Designing an antibody Fv against a HypC/HybG/HupF family chaperone

The target is a bacterial hydrogenase formation chaperone of the HypC/HybG/HupF family: MCLAVPGKIIEIISEAVARVDYGSLVTNVDLSLVPEAKPGQWVLVHAGFAVQVLDEAEARETLALLRELDAHV

The starting Fv, numbered sequentially along each chain (H: marks heavy, L: marks light, and target residues have no prefix): VH: QVQLEQSGAEVKKPGSSVKVSCKASGPTSSDYLLSWVRQAPGQGLEWMGRIILSSGNTNYAQKFQGRVTFTADKSTATSYMELRSLKSEDTAVYYCARGNSESYDQYSKVWGLGTTVTVSS VL: DIVMTQSPLSLPVIPGEPASISCRSSQSLDTPSGISALDWYLQKPGQSPQLLIYLNKRRASGVPDRFSGSGSGTDFTLTISRVEAEDVGVYYCLQDLGAESYTFGGGTKLEIK

Predicted complex (target, then binder):
């Protein structure tokens, strides 16, 4: 199962590509599903695509859940 | 436009350390990726690693893991690369570089002019 | 690490003629959307590197349209449709799949005959 992971946009490279910071990892992420995303926003990333823009509270909640799951894996 | 100003040339002895600075001037965002790249005389470009300035998160190329540290001081817009346990093979020009995106269709990279580090006895 | 192999090592050209530089990666550089994370740089004599092409096909700000990138997967080509004297220098490809591991090719020196 491929989990969706929240990450923070640190750089927009084109209308279709952003650099996203997950903390210890940075990847290039496709923005085509969320074309209005901006640097500094959080996005939920699945399979290399940003699928949803998250607000700060949503991002923190999702990260806390993922840390709990990682601690039990 | 953003400019990257690097510290001056250094001559070092084997076994010592060097700390190269890279100061951003002009409009910048604190949420950007800064890379360090070196080039030995007559050789190609070699990526050393990067720092995310907003979080301080670093990643180093495997070759430099354990010998290099990147840091940043947001108040002075200055980033640093420290390379320890210098060897003659570390003689190179050291560059800092970052992306420069003013709009979605005008992406470019900004490079410092480079800092020459010479390691000799 | 992803190995990047450039050819040729040296490329003498006559001004006004086209030139092509090849770059091959040890694994695919394609994103899920089909965009290739491959950049091209030029380092002119005595200068810092400058970005020419990013995401394989996009020209960086200020780069003339005689420069173009093509290819996908593991095979990429930089084409200069009409070489000018100012194009002299060393060309590098760079894989940019993410900020965790970047790899430059070994370089191709473009020279005027």
């Amino acid at each position: 199962m491929c989990l969706a992971v929240p990450g923070k946009i640190i750089e927009i490279i084109s209308e279709a590509v952003a650099r996203v910071d997950y903390g210890s990892l940075v990847t290039n992420v496709d923005l085509s599903l969320v074309p209005e995303a901006k640097p500094g926003q959080w996005v939920l990333v699945h399979a290399g695509f940003a699928v949803q823009v998250l607000d700060e509270a949503e991002a923190r909640e999702t990260l806390a859940l993922l840390r709990e799951l990682d601690a039990h894996v | 436009q953003v400019q990257l100003e690097q510290s001056g040339a250094e001559v070092k002895k084997p076994g010592s350390s060097v700390k190269v600075s890279c100061k951003a001037s002009g409009p910048t965002s604190s949420d950007y990726l800064l890379s360090w790249v070196r080039q030995a005389p007559g050789q190609g470009l070699e990526w050393m690693g990067r720092i995310i300035l907003s979080s301080g998160n670093t990643n180093y190329a495997q070759k430099f893991q354990g010998r290099v540290t990147f840091t940043a001081d947001k108040s002075t817009a200055t980033s640093y690369m420290e390379l320890r346990s210098l060897k003659s093979e570390d003689t190179a020009v050291y560059y800092c570089a970052r992306g420069n995106s003013e709009s979605y269709d005008q992406y470019s990279k900004v490079w410092g002019l480079g800092t020459t580090v010479t390691v000799s006895s | 690490d992803i190995v990047m192999t450039q050819s040729p090592l040296s490329l003498p050209v006559i001004p006004g003629e086209p030139a092509s530089i090849s770059c091959r990666s040890s694994q695919s550089l394609d994103t899920p959307s089909g965009i290739s994370a491959l950049d091209w740089y030029l380092q002119k004599p005595g200068q810092s590197p400058q970005l020419l092409i990013y995401l394989n096909k996009r020209r960086a700000s200020g780069v003339p349209d005689r420069f173009s990138g093509s290819g996908s997967g593991t095979d990429f080509t930089l084409t200069i449709s009409r070489v000018e004297a100012e194009d002299v220098g060393v060309y590098y490809c760079l894989q940019d799949l993410g900020a965790e591991s970047y790899t430059f090719g070994g370089g191709t020196k473009l020279e005027i005959k």

All structures and binding effects described here are computed predictions, not laboratory measurements.

Problem: The first candidate carries H:I52V in CDR-H2 and L:T31N in CDR-L1. How does it compare with the starting design?

Solution: It is predicted to bind more tightly and becomes the incumbent, on which the next candidate is built. The smaller H:V52 stays against I10 but lets go of V26, while H:N57 gains a hydrogen bond to D21. L:N31 hydrogen-bonds to D30, whereas threonine had no lasting contact. The new polar contacts may outweigh the lost packing, though neither substitution can be credited alone.

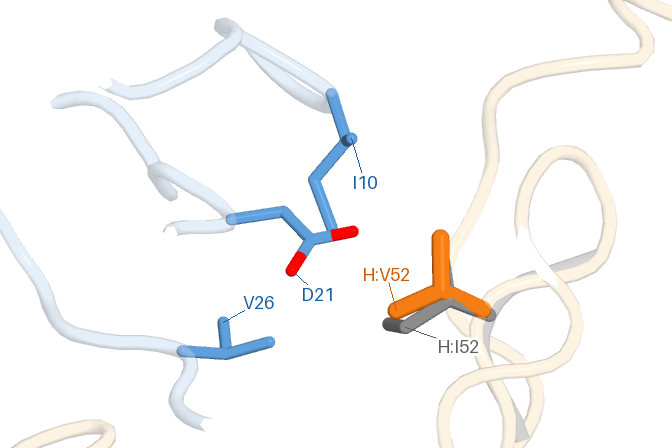
H:I52V beside I10, D21 and V26, with the old side chain gray, the new one orange and target residues blue. Dashes in these pictures mark polar contacts in a single prediction; only those that persist from model to model count as bonds in the text.

Problem: What happens when CDR-H3 takes both H:G99Y and H:Y107V?

Solution: Computed binding goes down, so the incumbent stays. H:Y99 lies against E11, I13 and R19, where glycine only grazed E11. However, H:V107 merely brushes I13, losing the tyrosine's hydrogen bond to E11 and its packing against E11 and I13. The new ring apparently cannot replace the old one.

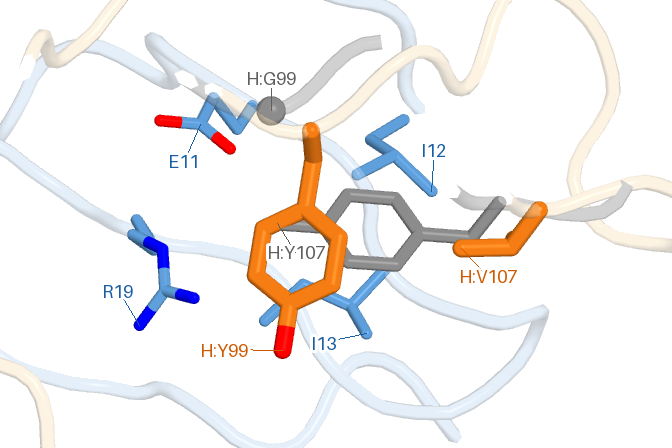
H:G99Y and H:Y107V with target residues E11, I12, I13 and R19.

Problem: How does the incumbent respond to H:S55I in CDR-H2 together with H:Y107L?

Solution: The pair is predicted to impair binding severely and is dropped. No reliable complex emerges, so the new contacts are unknown. Previously H:S55 hydrogen-bonded to D21 and H:Y107 to E11. Hydrocarbon side chains cannot donate such bonds to acidic groups, which is a plausible cause.

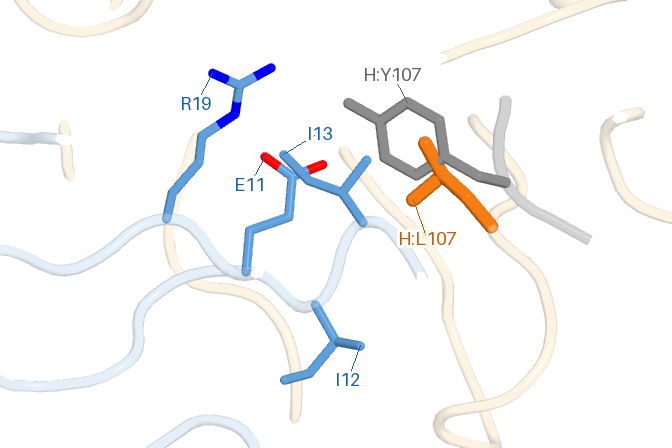
H:Y107L with target residues E11, I12, I13 and R19.

Problem: Does H:L33Y in CDR-H1, combined with H:V52N, help or hurt?

Solution: It is expected to hurt greatly, and neither substitution is kept. H:L33 and H:V52 both rest on I10 in the incumbent, whereas the candidate cannot be placed with confidence. A bulkier ring and a polar amide may disrupt this hydrophobic cluster.

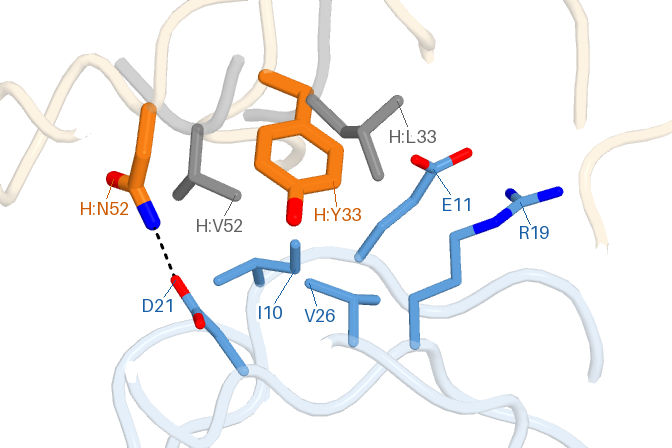
H:L33Y and H:V52N with target residues I10, E11, R19, D21 and V26.

Problem: What is the effect of H:Y104K in CDR-H3 plus the framework substitution L:Y54S?

Solution: The combination is predicted to be neutral, leaving the incumbent in place. H:Y104 skimmed I12 and L:Y54 leaned on I13, while neither replacement holds a contact. Elsewhere H:V52 meets D21, and H:Y107 trades packing on E11 for a hydrogen bond to R19. These shifts may offset the losses.

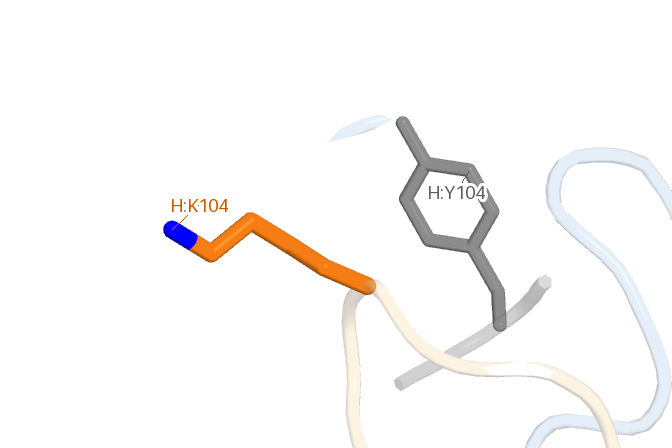
H:Y104K, with the old binder laid onto the new pose.

Problem: How does CDR-L3 fare with L:G98N and L:E100V?

Solution: This candidate is predicted to bind more weakly and is set aside. L:G98 shared a backbone-to-backbone hydrogen bond with T27, but asparagine only skirts V26, T27 and N28. L:E100V exchanges a faint contact with L25 for one with V26. Losing the bond to the target strand may matter more than the contacts gained by H:Y32, H:L33 and L:D96.

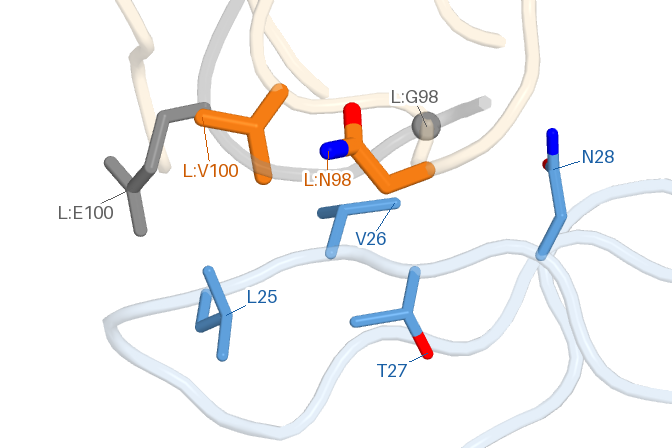
L:G98N and L:E100V with target residues L25 through N28.

Problem: What if H:Y104K is paired with H:Y107V?

Solution: The pairing is predicted to be deleterious, and the incumbent stands. H:K104 makes more contact than the tyrosine did, lying along I12, S14 and E15 and hydrogen-bonding to the P35 backbone. H:V107 again gives up E11 and most of its hold on I13, which seems the likelier source of the loss.

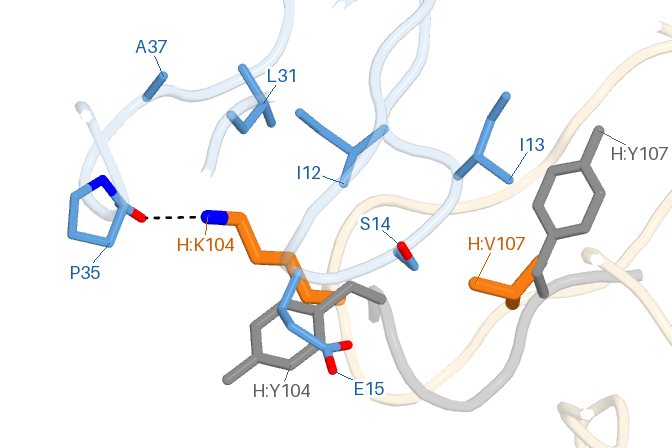
H:Y104K and H:Y107V with target residues including I12, I13, S14, E15 and P35.

Problem: Which way does binding move with H:S55I and the CDR-L3 substitution L:L97F?

Solution: Computed binding goes down sharply, so both are discarded. L:F97, like the leucine, has only a marginal contact with N28. H:I55 loses the serine's hydrogen bond to D21, and the salt bridge between H:D31 and K8 also disappears. Both candidates with H:S55I fare very poorly, suggesting that a small hydroxyl suits the spot beside D21.

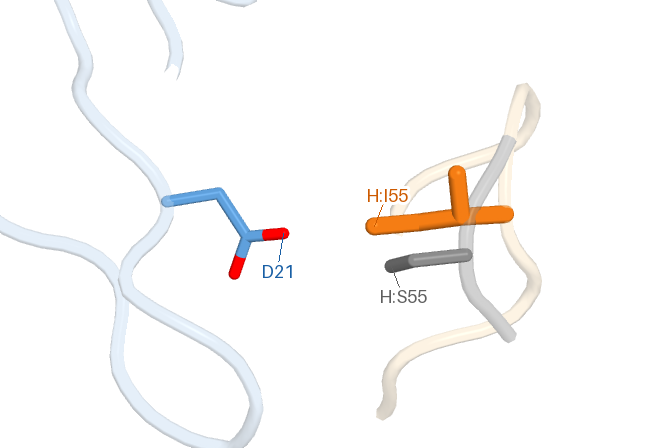
H:S55I with target residue D21.

Problem: What follows from combining H:Y107N with L:E100V?

Solution: The substitutions are expected to hurt and are not adopted. H:N107 has no stable contact, and H:S101 loses its hydrogen bond to the I12 backbone. L:V100 grazes L25 much as glutamate did. Although polar, asparagine probably lacks the reach and broad surface that let tyrosine span E11 and I13.

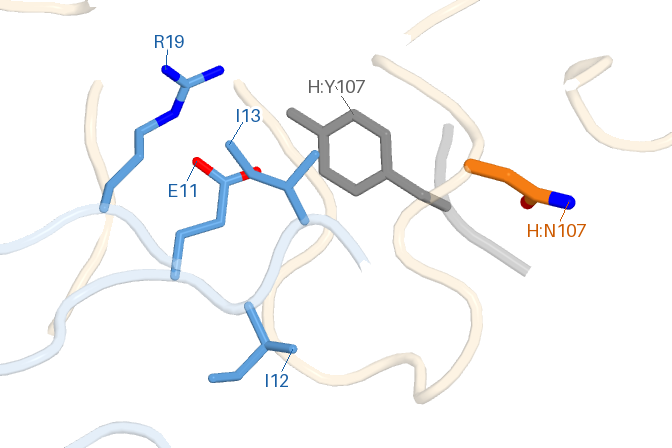
H:Y107N with target residues E11, I12, I13 and R19.

Problem: How does a candidate with L:A37F in CDR-L1 and L:A99P in CDR-L3 compare?

Solution: The pair is predicted to improve binding, and this candidate becomes the incumbent. Both alanines scarcely reached the target. Now L:F37 rests against V17 and N28, and L:P99 against V26 and T27. The larger nonpolar side chains plausibly fill gaps over the target's strands, outweighing the loss of the H:S101 bond to I12 and the L:P32 contact with F49.

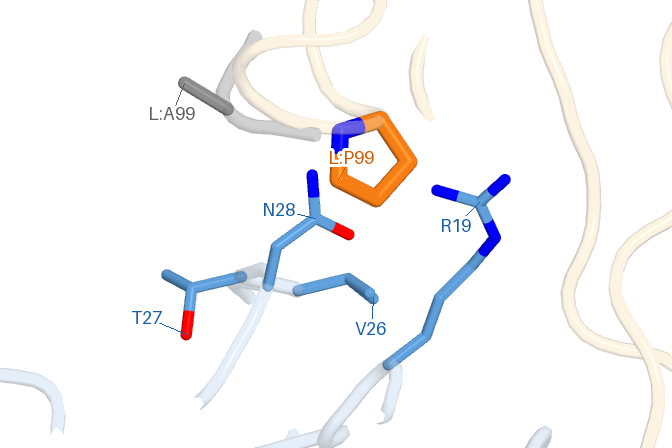
L:A99P with target residues R19, V26, T27 and N28, the old binder laid onto the new pose.

Problem: What do H:D31Y in CDR-H1 and L:G98T do together?

Solution: Computed binding goes up, and both join the incumbent. H:Y31 keeps the aspartate's contact with I10 and extends to P39 and G40, while L:T98 remains as peripheral as the glycine had become. H:R50 now meets V26, L:P99 meets R19, and H:Y107 leaves E11 to hydrogen-bond with R19. The ring's wider coverage is a reasonable explanation, but it is not tested separately.

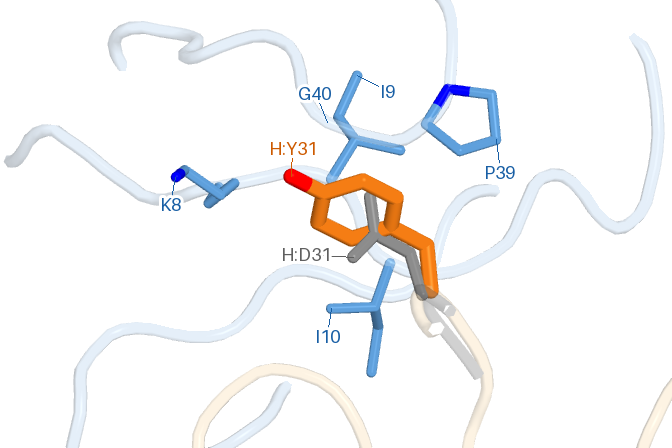
H:D31Y with target residues K8, I9, I10, P39 and G40.

Problem: What is the result of H:L33G alongside L:L55F in CDR-L2?

Solution: The candidate is predicted to bind far more weakly and is rejected. Its placement is too uncertain to show contacts. In the incumbent, H:L33 covers I10 and bonds to E11 through its backbone, while L:L55 sits against I13 and V17. Glycine may leave a hole at the first site, and phenylalanine may crowd the second.

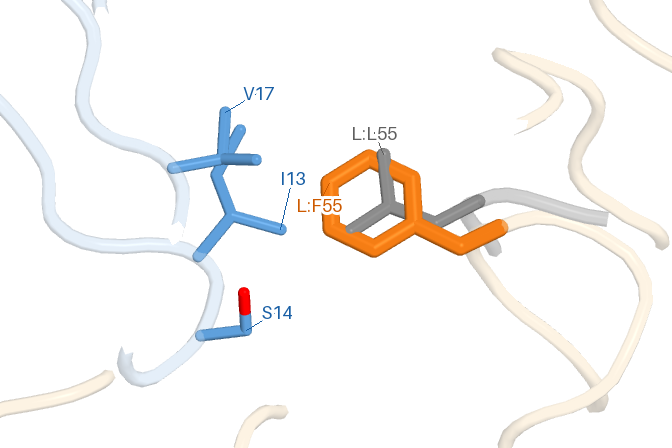
L:L55F with target residues I13, S14 and V17.

Problem: How does CDR-H3 respond to H:S101T with H:Y107V?

Solution: These substitutions are predicted to impair binding, so the incumbent remains. Threonine, like serine, just brushes I12. Valine loses the tyrosine's hydrogen bond to R19 and close fit against I13, while L:Y54 and L:L55 lose hold of I13 and V17, respectively. H:Y107 may therefore support neighboring contacts as well as its own.

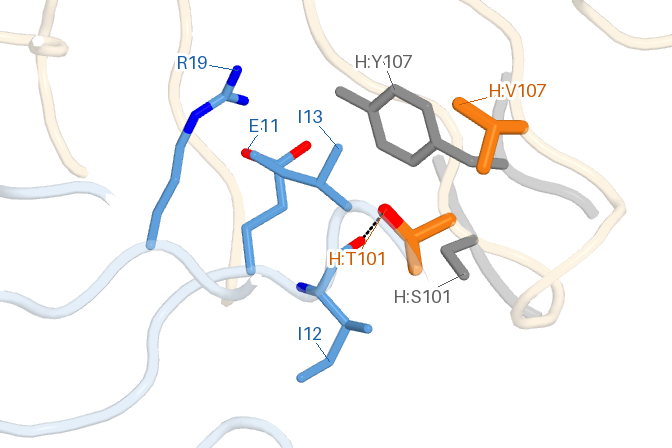
H:S101T and H:Y107V with target residues E11, I12, I13 and R19.

Problem: What changes if H:L33T accompanies H:Y107V?

Solution: The pair is predicted to be strongly deleterious and is dropped. H:T33 keeps the backbone bond to E11 and adds a side-chain one, but no longer packs against I10. The losses around H:V107 repeat those of the previous candidate, so the steeper fall suggests that a polar bond is poor compensation for uncovering I10.

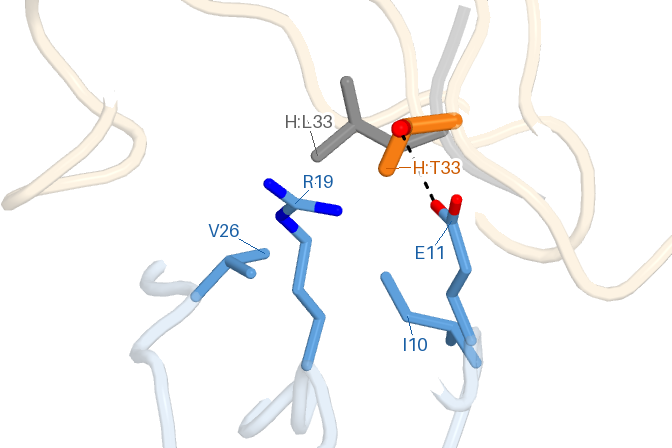
H:L33T with target residues I10, E11, R19 and V26.

Problem: Where does a candidate bearing H:L33F and L:Y54M stand?

Solution: It is predicted to bind more weakly and does not displace the incumbent. H:F33 contacts I10, E11 and R19 but lacks the leucine's backbone bond to E11. L:M54 preserves the contact with I13. H:Y31 also slips off P39 and L:L55 off V17, perhaps because the larger ring shifts the fit.

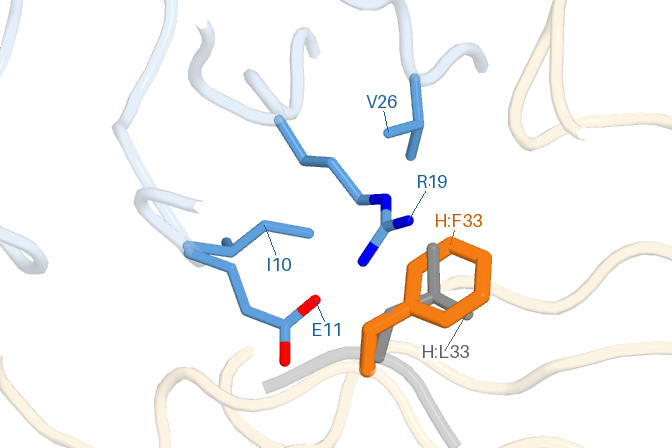
H:L33F with target residues I10, E11, R19 and V26.

Problem: What comes of putting H:S101T and H:Y104K together?

Solution: Computed binding is about unchanged, and the incumbent is retained. H:T101 turns a faint contact with I12 into a hydrogen bond to its backbone. H:K104 exchanges the tyrosine's contact with E15 for packing on I12 and a bond to the P35 backbone. These added bonds bring no evident benefit. Since each substitution also appears in a losing pair with H:Y107V, the result points to the valine as the likely liability there.

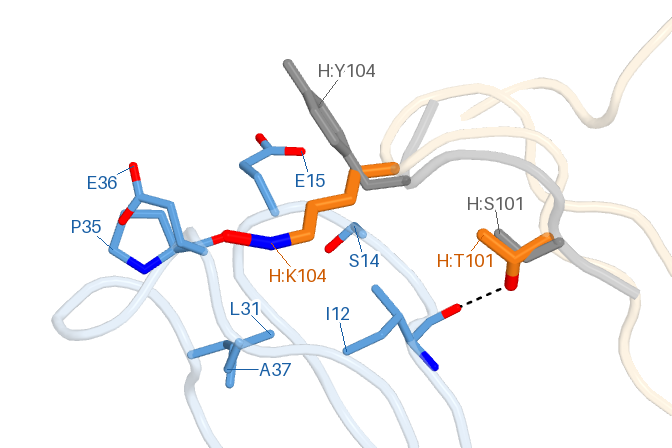
H:S101T and H:Y104K with target residues including I12, S14, E15 and P35.

Problem: How does H:L33T fare with L:R58N in CDR-L2?

Solution: The combination is expected to hurt badly and is not kept. H:T33 bonds to E11 through its side chain but loses both I10 and the backbone bond. The shorter, uncharged L:N58 gives up the arginine's salt bridge to E15 and its contact with S14. H:Y107 switches from R19 to E11, and L:E100 loses its bond to the V26 backbone. Either substitution could contribute.

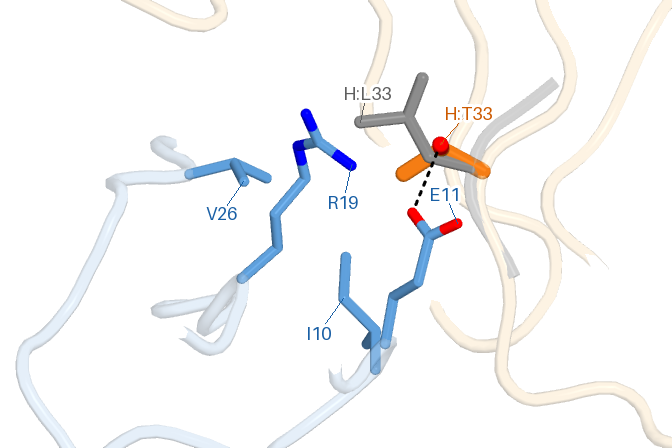
H:L33T with target residues I10, E11, R19 and V26.

Problem: What do the adjacent CDR-H1 substitutions H:Y32K and H:L33P do?

Solution: They are predicted to impair binding, and the incumbent stays. H:K32 is as marginal at the interface as the tyrosine was. H:P33 packs against I10 and E11 but loses the backbone bond, plausibly because proline has no amide hydrogen to donate. R19 also loses its contacts with L:P99 and with H:Y107, which turns to E11.

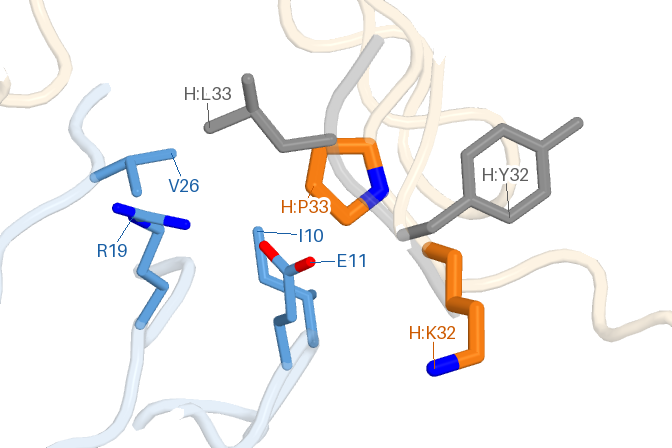
H:Y32K and H:L33P with target residues I10, E11, R19 and V26.

The best design overall carries H:D31Y, H:I52V, L:T31N, L:A37F, L:G98T and L:A99P. Its interface is modelled with confidence, and it is predicted to bind far more tightly than the starting Fv.

Its sequence is: VH: QVQLEQSGAEVKKPGSSVKVSCKASGPTSSYYLLSWVRQAPGQGLEWMGRIVLSSGNTNYAQKFQGRVTFTADKSTATSYMELRSLKSEDTAVYYCARGNSESYDQYSKVWGLGTTVTVSS VL: DIVMTQSPLSLPVIPGEPASISCRSSQSLDNPSGISFLDWYLQKPGQSPQLLIYLNKRRASGVPDRFSGSGSGTDFTLTISRVEAEDVGVYYCLQDLTPESYTFGGGTKLEIK

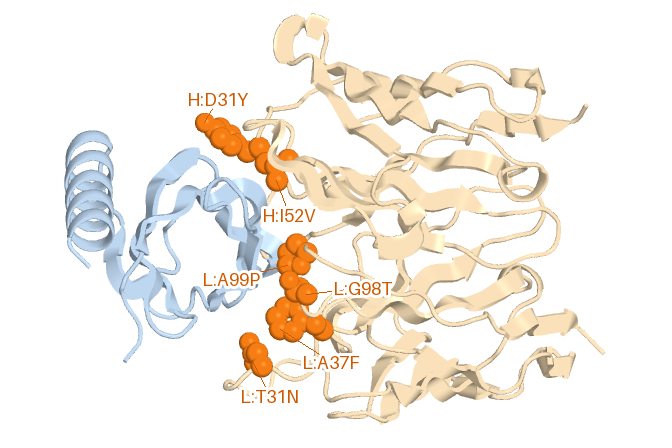
The final complex, with the target pale blue, the binder pale orange and side chains that differ from the start as orange spheres.

The predictions favor a binder that covers the target's hydrophobic strand residues with well-fitted nonpolar or aromatic side chains. H:Y31, H:L33 and H:V52 surround I10, while H:Y107, L:Y54 and L:L55 meet I13. L:I35, L:F37 and L:L55 cover V17, and L:P99 lies over V26 through N28. Enlarging small residues that hardly reach this surface can help, although substitutions always come in pairs here, so individual preferences are inferences.

The favored design also supplies polar partners around that packing. H:S55 and H:N57 hydrogen-bond to D21, L:S33 to D30, and the H:L33 backbone to E11. The acidic L:D96 and the hydroxyl-bearing H:Y107 engage R19, and the basic L:R58 pairs with E15. H:S101, H:Y104 and L:Y54 appear more tolerant of change.

The predictions disfavor replacing H:Y107 with a smaller side chain, putting a hydrophobic residue in place of H:S55, or exchanging H:L33 for something smaller, polar, aromatic or unable to donate a backbone bond. Extra contacts elsewhere are not expected to make up for losing these anchors.